Researcher: How does a small helical binder hold a site that mixes greasy loop residues with positively charged side chains? The target is a DUF7079 family protein from Pseudomonadota.

Target sequence: MLPPGEDLKDRQPVWDYLQYFWMDTDPEILFPRIVNICANSKYSLDEIEQIFWNELEPAVGFNLWGIAGEWAGFEIDWLSERILKKNRFGRPLPLRQLRPHASHWWGRLKSAVSARRDSEHAGSVA

Starting binder: SKEEEDIEKAVKLFTESIKNAKKFKKSKDKKEKKKLFKKITEKWDKLEQYGPAFIGLIAVAEKAKEKGIPIEDLSKEEIKKKLKEWLKSR

Here is the predicted structure of the unmutated complex.
């Protein structure tokens, strides 16, 4: 997978929708749209997992305090700059097991994107 | 000790971030909110540098959330106590 700074055009729509899993609002409302953006992206499920845990979590994990609950999400330009700043050569901190809300939604997202891609493939081949 | 010093610094950053977030939510001044937002993100980034203490503080915060306890209701001493307990049991 390309470094995020070399992949902004394709990466930004995915970032813009994945961030909602770290907001105070119920992700269920936006979930179908998040699934569509991810399923139509060029990224494999493994790559989306890396974006979710290695790019979004480090950038917006601070929203543990719920401050973005006033906003529909962070501005994409600010979010992009923060992701690039937080993007580290090396391993992110192992916070996945400590984030039960995000882990739950990751599981749901992975299943839904997989199902959407399988459905589109079956429909294409009909 | 080095570990005790890291615990003190991490707890301080953590509690300051909680106070700034509380002020942010109450503020109606856009300029003040921008200033607080910057402080919150900067203190979070510094907090991450404390490795095990940072991870332990996330665990303390997520446990409080699971129990329905607002993190701002925990005293600095209670947060420090829970962090030390987590570090012993990791």
């Amino acid at each position: 997978m390309l470094p995020p700074g070399e992949d902004l055009k394709d990466r930004q729509p995915v970032w813009d929708y994945l961030q909602y899993f770290w907001m105070d609002t119920d992700p269920e409302i936006l979930f179908p749209r998040i699934v569509n953006i991810c399923a139509n992206s060029k990224y494999s499920l493994d790559e989306i997992e890396q974006i979710f845990w290695n790019e979004l979590e480090p950038a917006v994990g601070f929203n543990l305090w719920g401050i973005a609950g006033e906003w529909a999400g962070f501005e994409i330009d600010w979010l992009s700059e923060r992701i690039l700043k937080k993007n580290r050569f090396g391993r992110p901190l192992p916070l996945r097991q400590l984030r039960p809300h995000a882990s739950h939604w990751w599981g749901r997202l992975k299943s839904a994107v997989s199902a959407r891609r399988d459905s589109e493939h079956a429909g294409s081949v009909a | 000790s080095k570990e005790e010093e890291d615990i003190e610094k991490a707890v301080k950053l953590f509690t300051e971030s909680i106070k700034n977030a509380k002020k942010f939510k109450k503020s109606k001044d856009k300029k003040e909110k921008k200033k607080l937002f910057k402080k919150i993100t900067e203190k979070w980034d510094k907090l991450e540098q404390y490795g095990p203490a940072f991870i332990g503080l996330i665990a303390v915060a997520e446990k409080a959330k699971e129990k329905g306890i607002p993190i701002e209701d925990l005293s600095k001493e209670e947060i420090k106590k829970k962090l030390k307990e987590w570090l012993k049991s990791r």

Modeller: It has to cover the greasy patches and offer partners to the charges. Here binder helix 1 lies against target W65 and I67, helix 2 meets F62, R82 and K86, and helix 3 reaches L95, L98 and R99. All structures and outcomes here are computed, and none comes from an experiment.

Researcher: What does A21->F do in binder helix 1?

Modeller: It is predicted to destabilize the complex. Alanine touches target W65, and phenylalanine also reaches G66 and I67. However, binder K25 loses its hydrogen bond to the W65 backbone, and binder W44 leaves target G61. The ring probably crowds the loop.

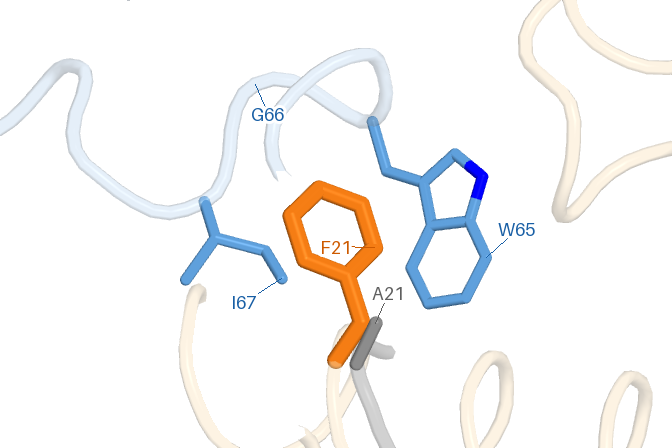
A21->F beside target W65, G66 and I67, with the old side chain gray, the new one orange and target residues blue. Dashes in these pictures mark polar contacts in a single prediction; the text follows the consensus of the predictions, so the two can differ.

Researcher: And E48->D, in helix 2?

Modeller: That variant scores below the starting design. The salt bridge to target K86 survives, but binder I18 and A21 lose target W65, and binder W44 loses L64. A shorter acid may keep its partner only by straining the fit elsewhere.

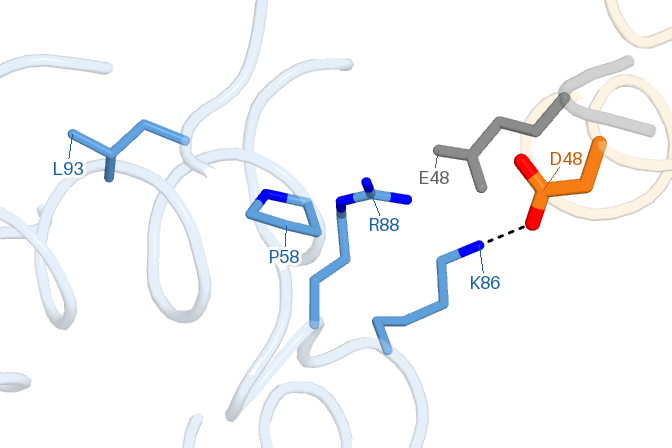
E48->D with target P58, K86, R88 and L93.

Researcher: What about E48->I?

Modeller: The calculation disfavors it. Isoleucine gives up the salt bridge and only grazes target P58 and L93. Together, these variants suggest that the position needs both glutamate's charge and its reach.

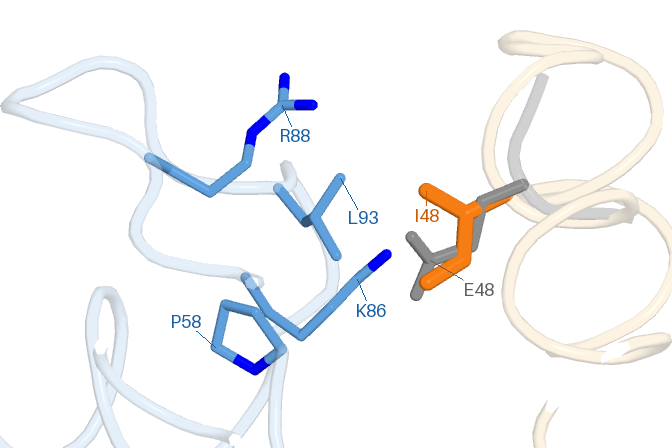
E48->I with target P58, K86, R88 and L93.

Researcher: How does F54->K fare in helix 3?

Modeller: By the model, it is less likely to bind. Phenylalanine rests against target L93 and L95, whereas lysine finds no lasting partner. Those leucines presumably lose their nonpolar cover.

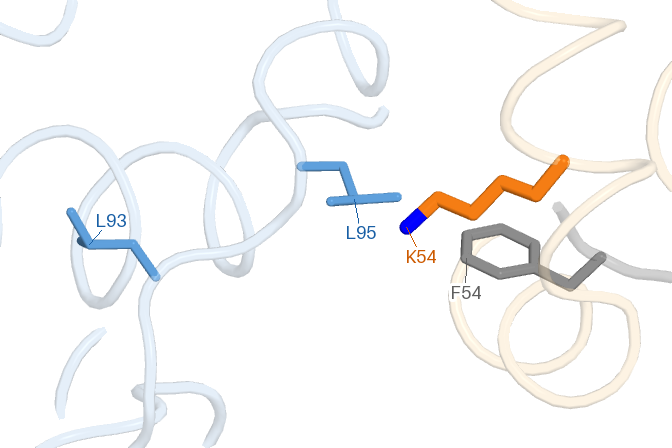
F54->K near target L93 and L95.

Researcher: What happens with E62->D, further along that helix?

Modeller: It scores below the starting design. Both acids pair with target R99 and touch P100, and the variant even brings binder K25 against target G66 and binder K65 against H101. The contacts do not explain the decline.

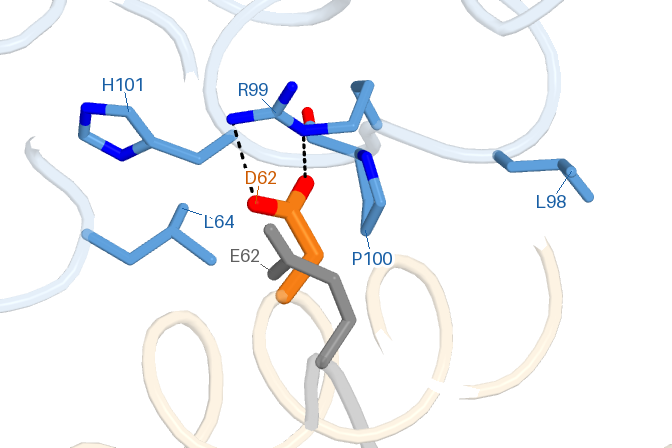
E62->D with target L98, R99, P100 and H101.

Researcher: And I58->W, also in helix 3?

Modeller: The calculation rates it about the same, so isoleucine stays. Isoleucine only brushes target L64, L95 and L98, while tryptophan meets W65 and R99 and hydrogen-bonds to the L98 backbone. The binder shifts, though: its A61 and K65 gain target W65 as its F14, S17 and A21 lose it. Gains and losses appear to cancel.

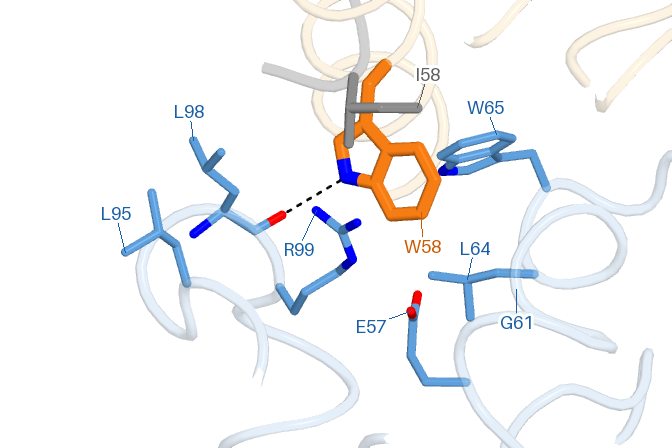
I58->W with target L64, W65, L95, L98 and R99.

Researcher: What does F14->K do in helix 1?

Modeller: It is predicted to destabilize the complex severely. Phenylalanine lies against target W65, but with lysine the model cannot place the binder reliably. A flexible, charged chain is probably a poor substitute for a ring beside that tryptophan.

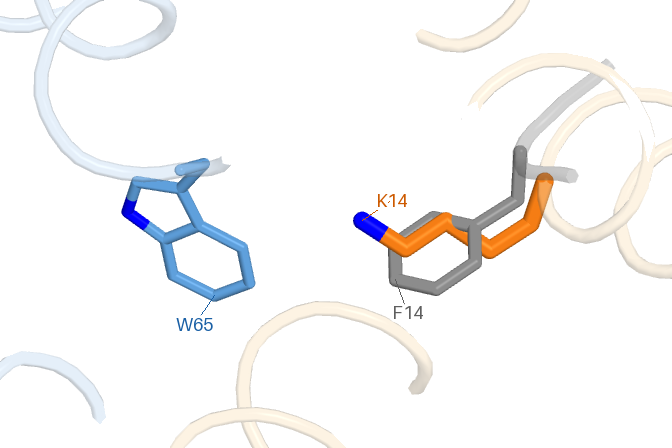
F14->K beside target W65.

Researcher: How about D45->Q, in helix 2?

Modeller: It scores far below the starting design. Aspartate forms salt bridges with target R82 and K86, and the glutamine variant has no dependable docking arrangement. Glutamine can hydrogen-bond, but it cannot offset those positive charges, which may be the reason.

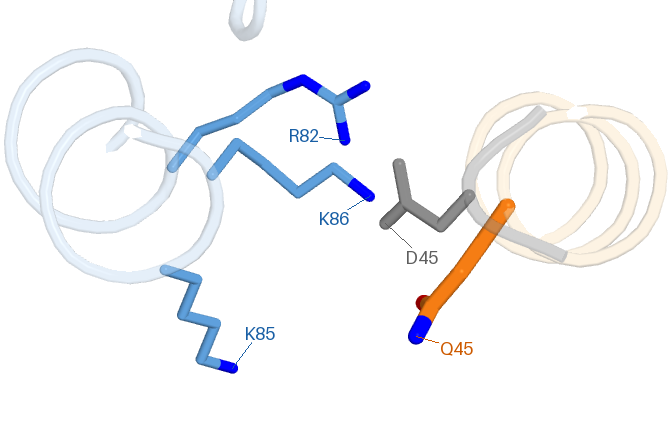
D45->Q facing target R82, K85 and K86.

Researcher: And I40->Q, in the same helix?

Modeller: This change is disfavored by the calculation. Either side chain touches target I67, but with glutamine the binder repositions. Its F24 and F37 gain target A68, while its S17, I18 and A21 lose W65. A polar amide seems to sit poorly in this greasy region.

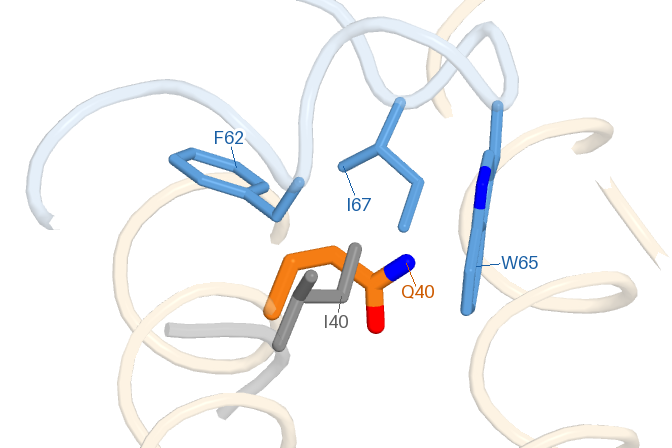
I40->Q with target F62, W65 and I67.

Researcher: What comes of D45->A?

Modeller: The model makes binding much less likely. Alanine cannot replace aspartate's salt bridges to target R82 and K86, and the binder's placement becomes uncertain. Since a small neutral residue fares as badly as a longer polar one, the missing charge is the likely cause.

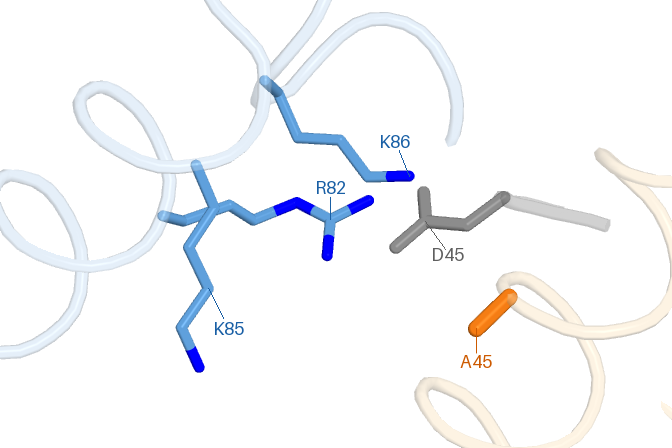
D45->A facing target R82, K85 and K86.

Researcher: What about F24->M, in helix 1?

Modeller: Predicted stability is essentially unchanged, and phenylalanine is kept. Its ring contacts target I67, while methionine just skims A68. Binder A21 also loses target W65, and binder F37 loses I67, so these contacts seem individually dispensable.

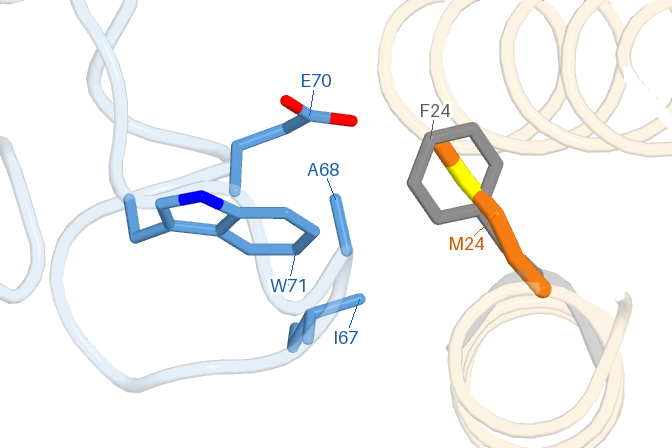
F24->M near target I67, A68, E70 and W71.

Researcher: And I55->K, in helix 3?

Modeller: It is predicted to stabilize the complex, and this variant becomes the working design. Isoleucine touches target L98, whereas lysine lies along both L95 and L98. Binder E48 also gains target L93. Lysine's long hydrocarbon stem may cover the leucines while its charged tip stays in water.

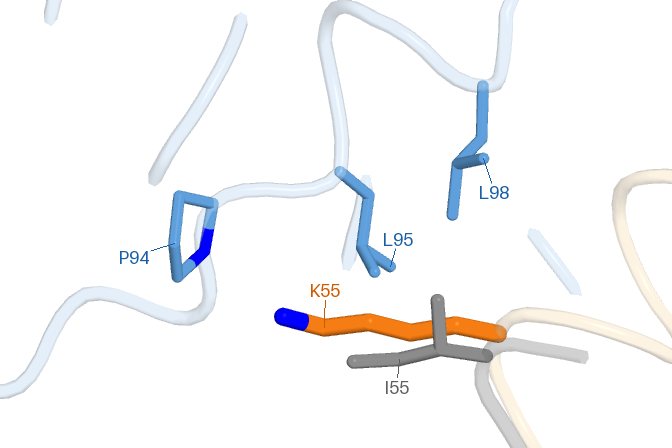
I55->K with target P94, L95 and L98.

Researcher: With K55 in place, how does F54->W fare?

Modeller: It scores below the working design. Both rings contact target L95, and binder K65 gains H101. However, binder W44 loses target G61, binder E48 loses L93, and binder I58 loses L95. The larger ring may disturb the surrounding fit.

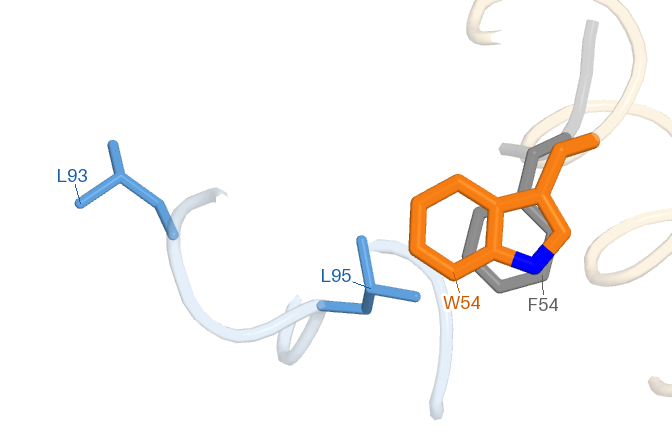
F54->W near target L93 and L95.

Researcher: And F54->I?

Modeller: The calculation disfavors it against the working design. Isoleucine fails to maintain phenylalanine's contact with target L95, and binder E48 loses L93. Taken with lysine and tryptophan, this suggests that size and shape matter here as well as greasiness.

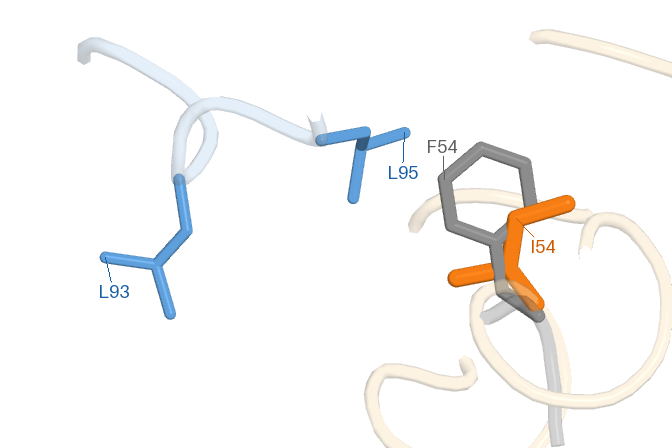
F54->I near target L93 and L95.

Researcher: What does D45->Q do now that K55 is present?

Modeller: It is predicted to destabilize the complex greatly. Aspartate still pairs with target R82 and K86 in the working design, and glutamine again leaves the model unsure where the binder sits. The gain in helix 3 apparently cannot make up for the lost charge.

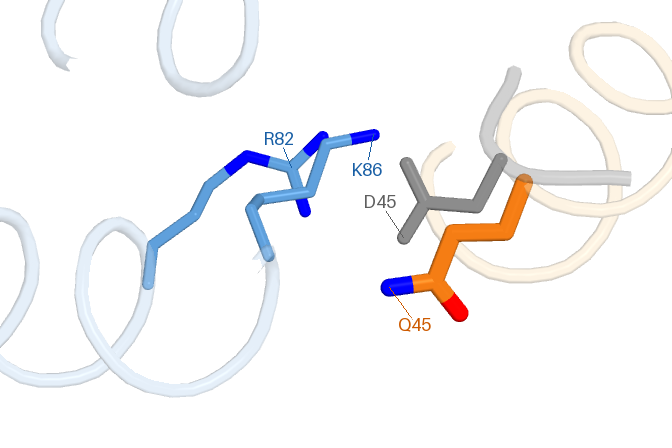
D45->Q near target R82 and K86, with the variant overlaid on the earlier design's pose.

Researcher: How about F37->L, in helix 2?

Modeller: It scores above the working design and is carried forward. Leucine keeps phenylalanine's contacts with target F62, F74 and W78. Binder I40 gains target F62 and binder T41 gains W78, although binder E48 loses L93. The smaller side chain may let helix 2 settle closer to these aromatic rings.

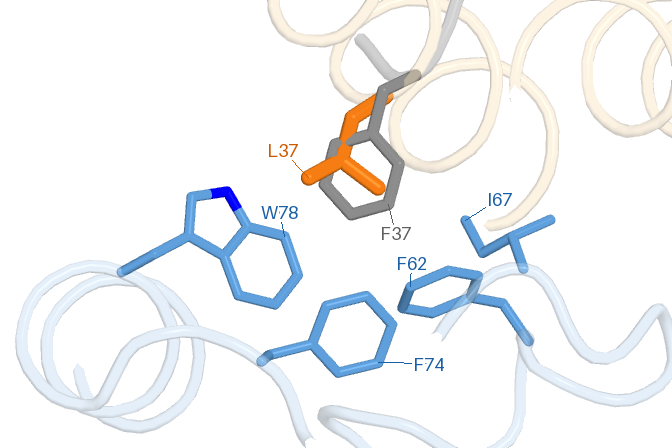
F37->L with target F62, I67, F74 and W78.

Researcher: Which design comes out best overall?

Modeller: The one combining I55->K and F37->L. It scores far above the starting design, and its interface is predicted with confidence.

Final binder: SKEEEDIEKAVKLFTESIKNAKKFKKSKDKKEKKKLLKKITEKWDKLEQYGPAFKGLIAVAEKAKEKGIPIEDLSKEEIKKKLKEWLKSR

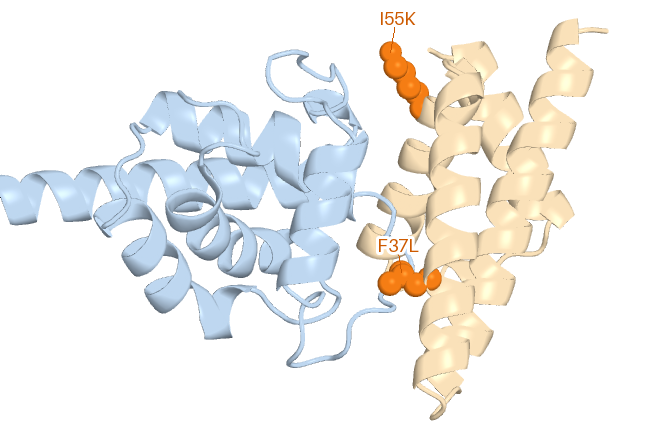
The whole final complex, with the target pale blue, the binder pale orange and side chains that differ from the start as orange spheres.

Researcher: So what does this target want from a binder?

Modeller: The predictions favor a mostly nonpolar cradle for target F62, W65 and I67, with acids facing the nearby positive charges. The clearest preferences are binder F14 against target W65 and binder D45 between R82 and K86. Binder W44 also lines the loop, though no variant tests it.

Around these, the model favors a small residue at binder position 21, leucine at 37, a nonpolar side chain at 40, and glutamate at 48 and 62, facing target K86 and R99. For the target's leucine patch, it prefers phenylalanine at binder position 54 and lysine at 55. Positions 24 and 58 tolerate the nonpolar alternatives tried.

The predictions argue against neutralizing binder D45, shortening either glutamate, putting polar residues at 14, 40 or 54, and adding bulk at 21 or 54. Extra contact at one position is no advantage in itself, especially if it disturbs the fit around target W65.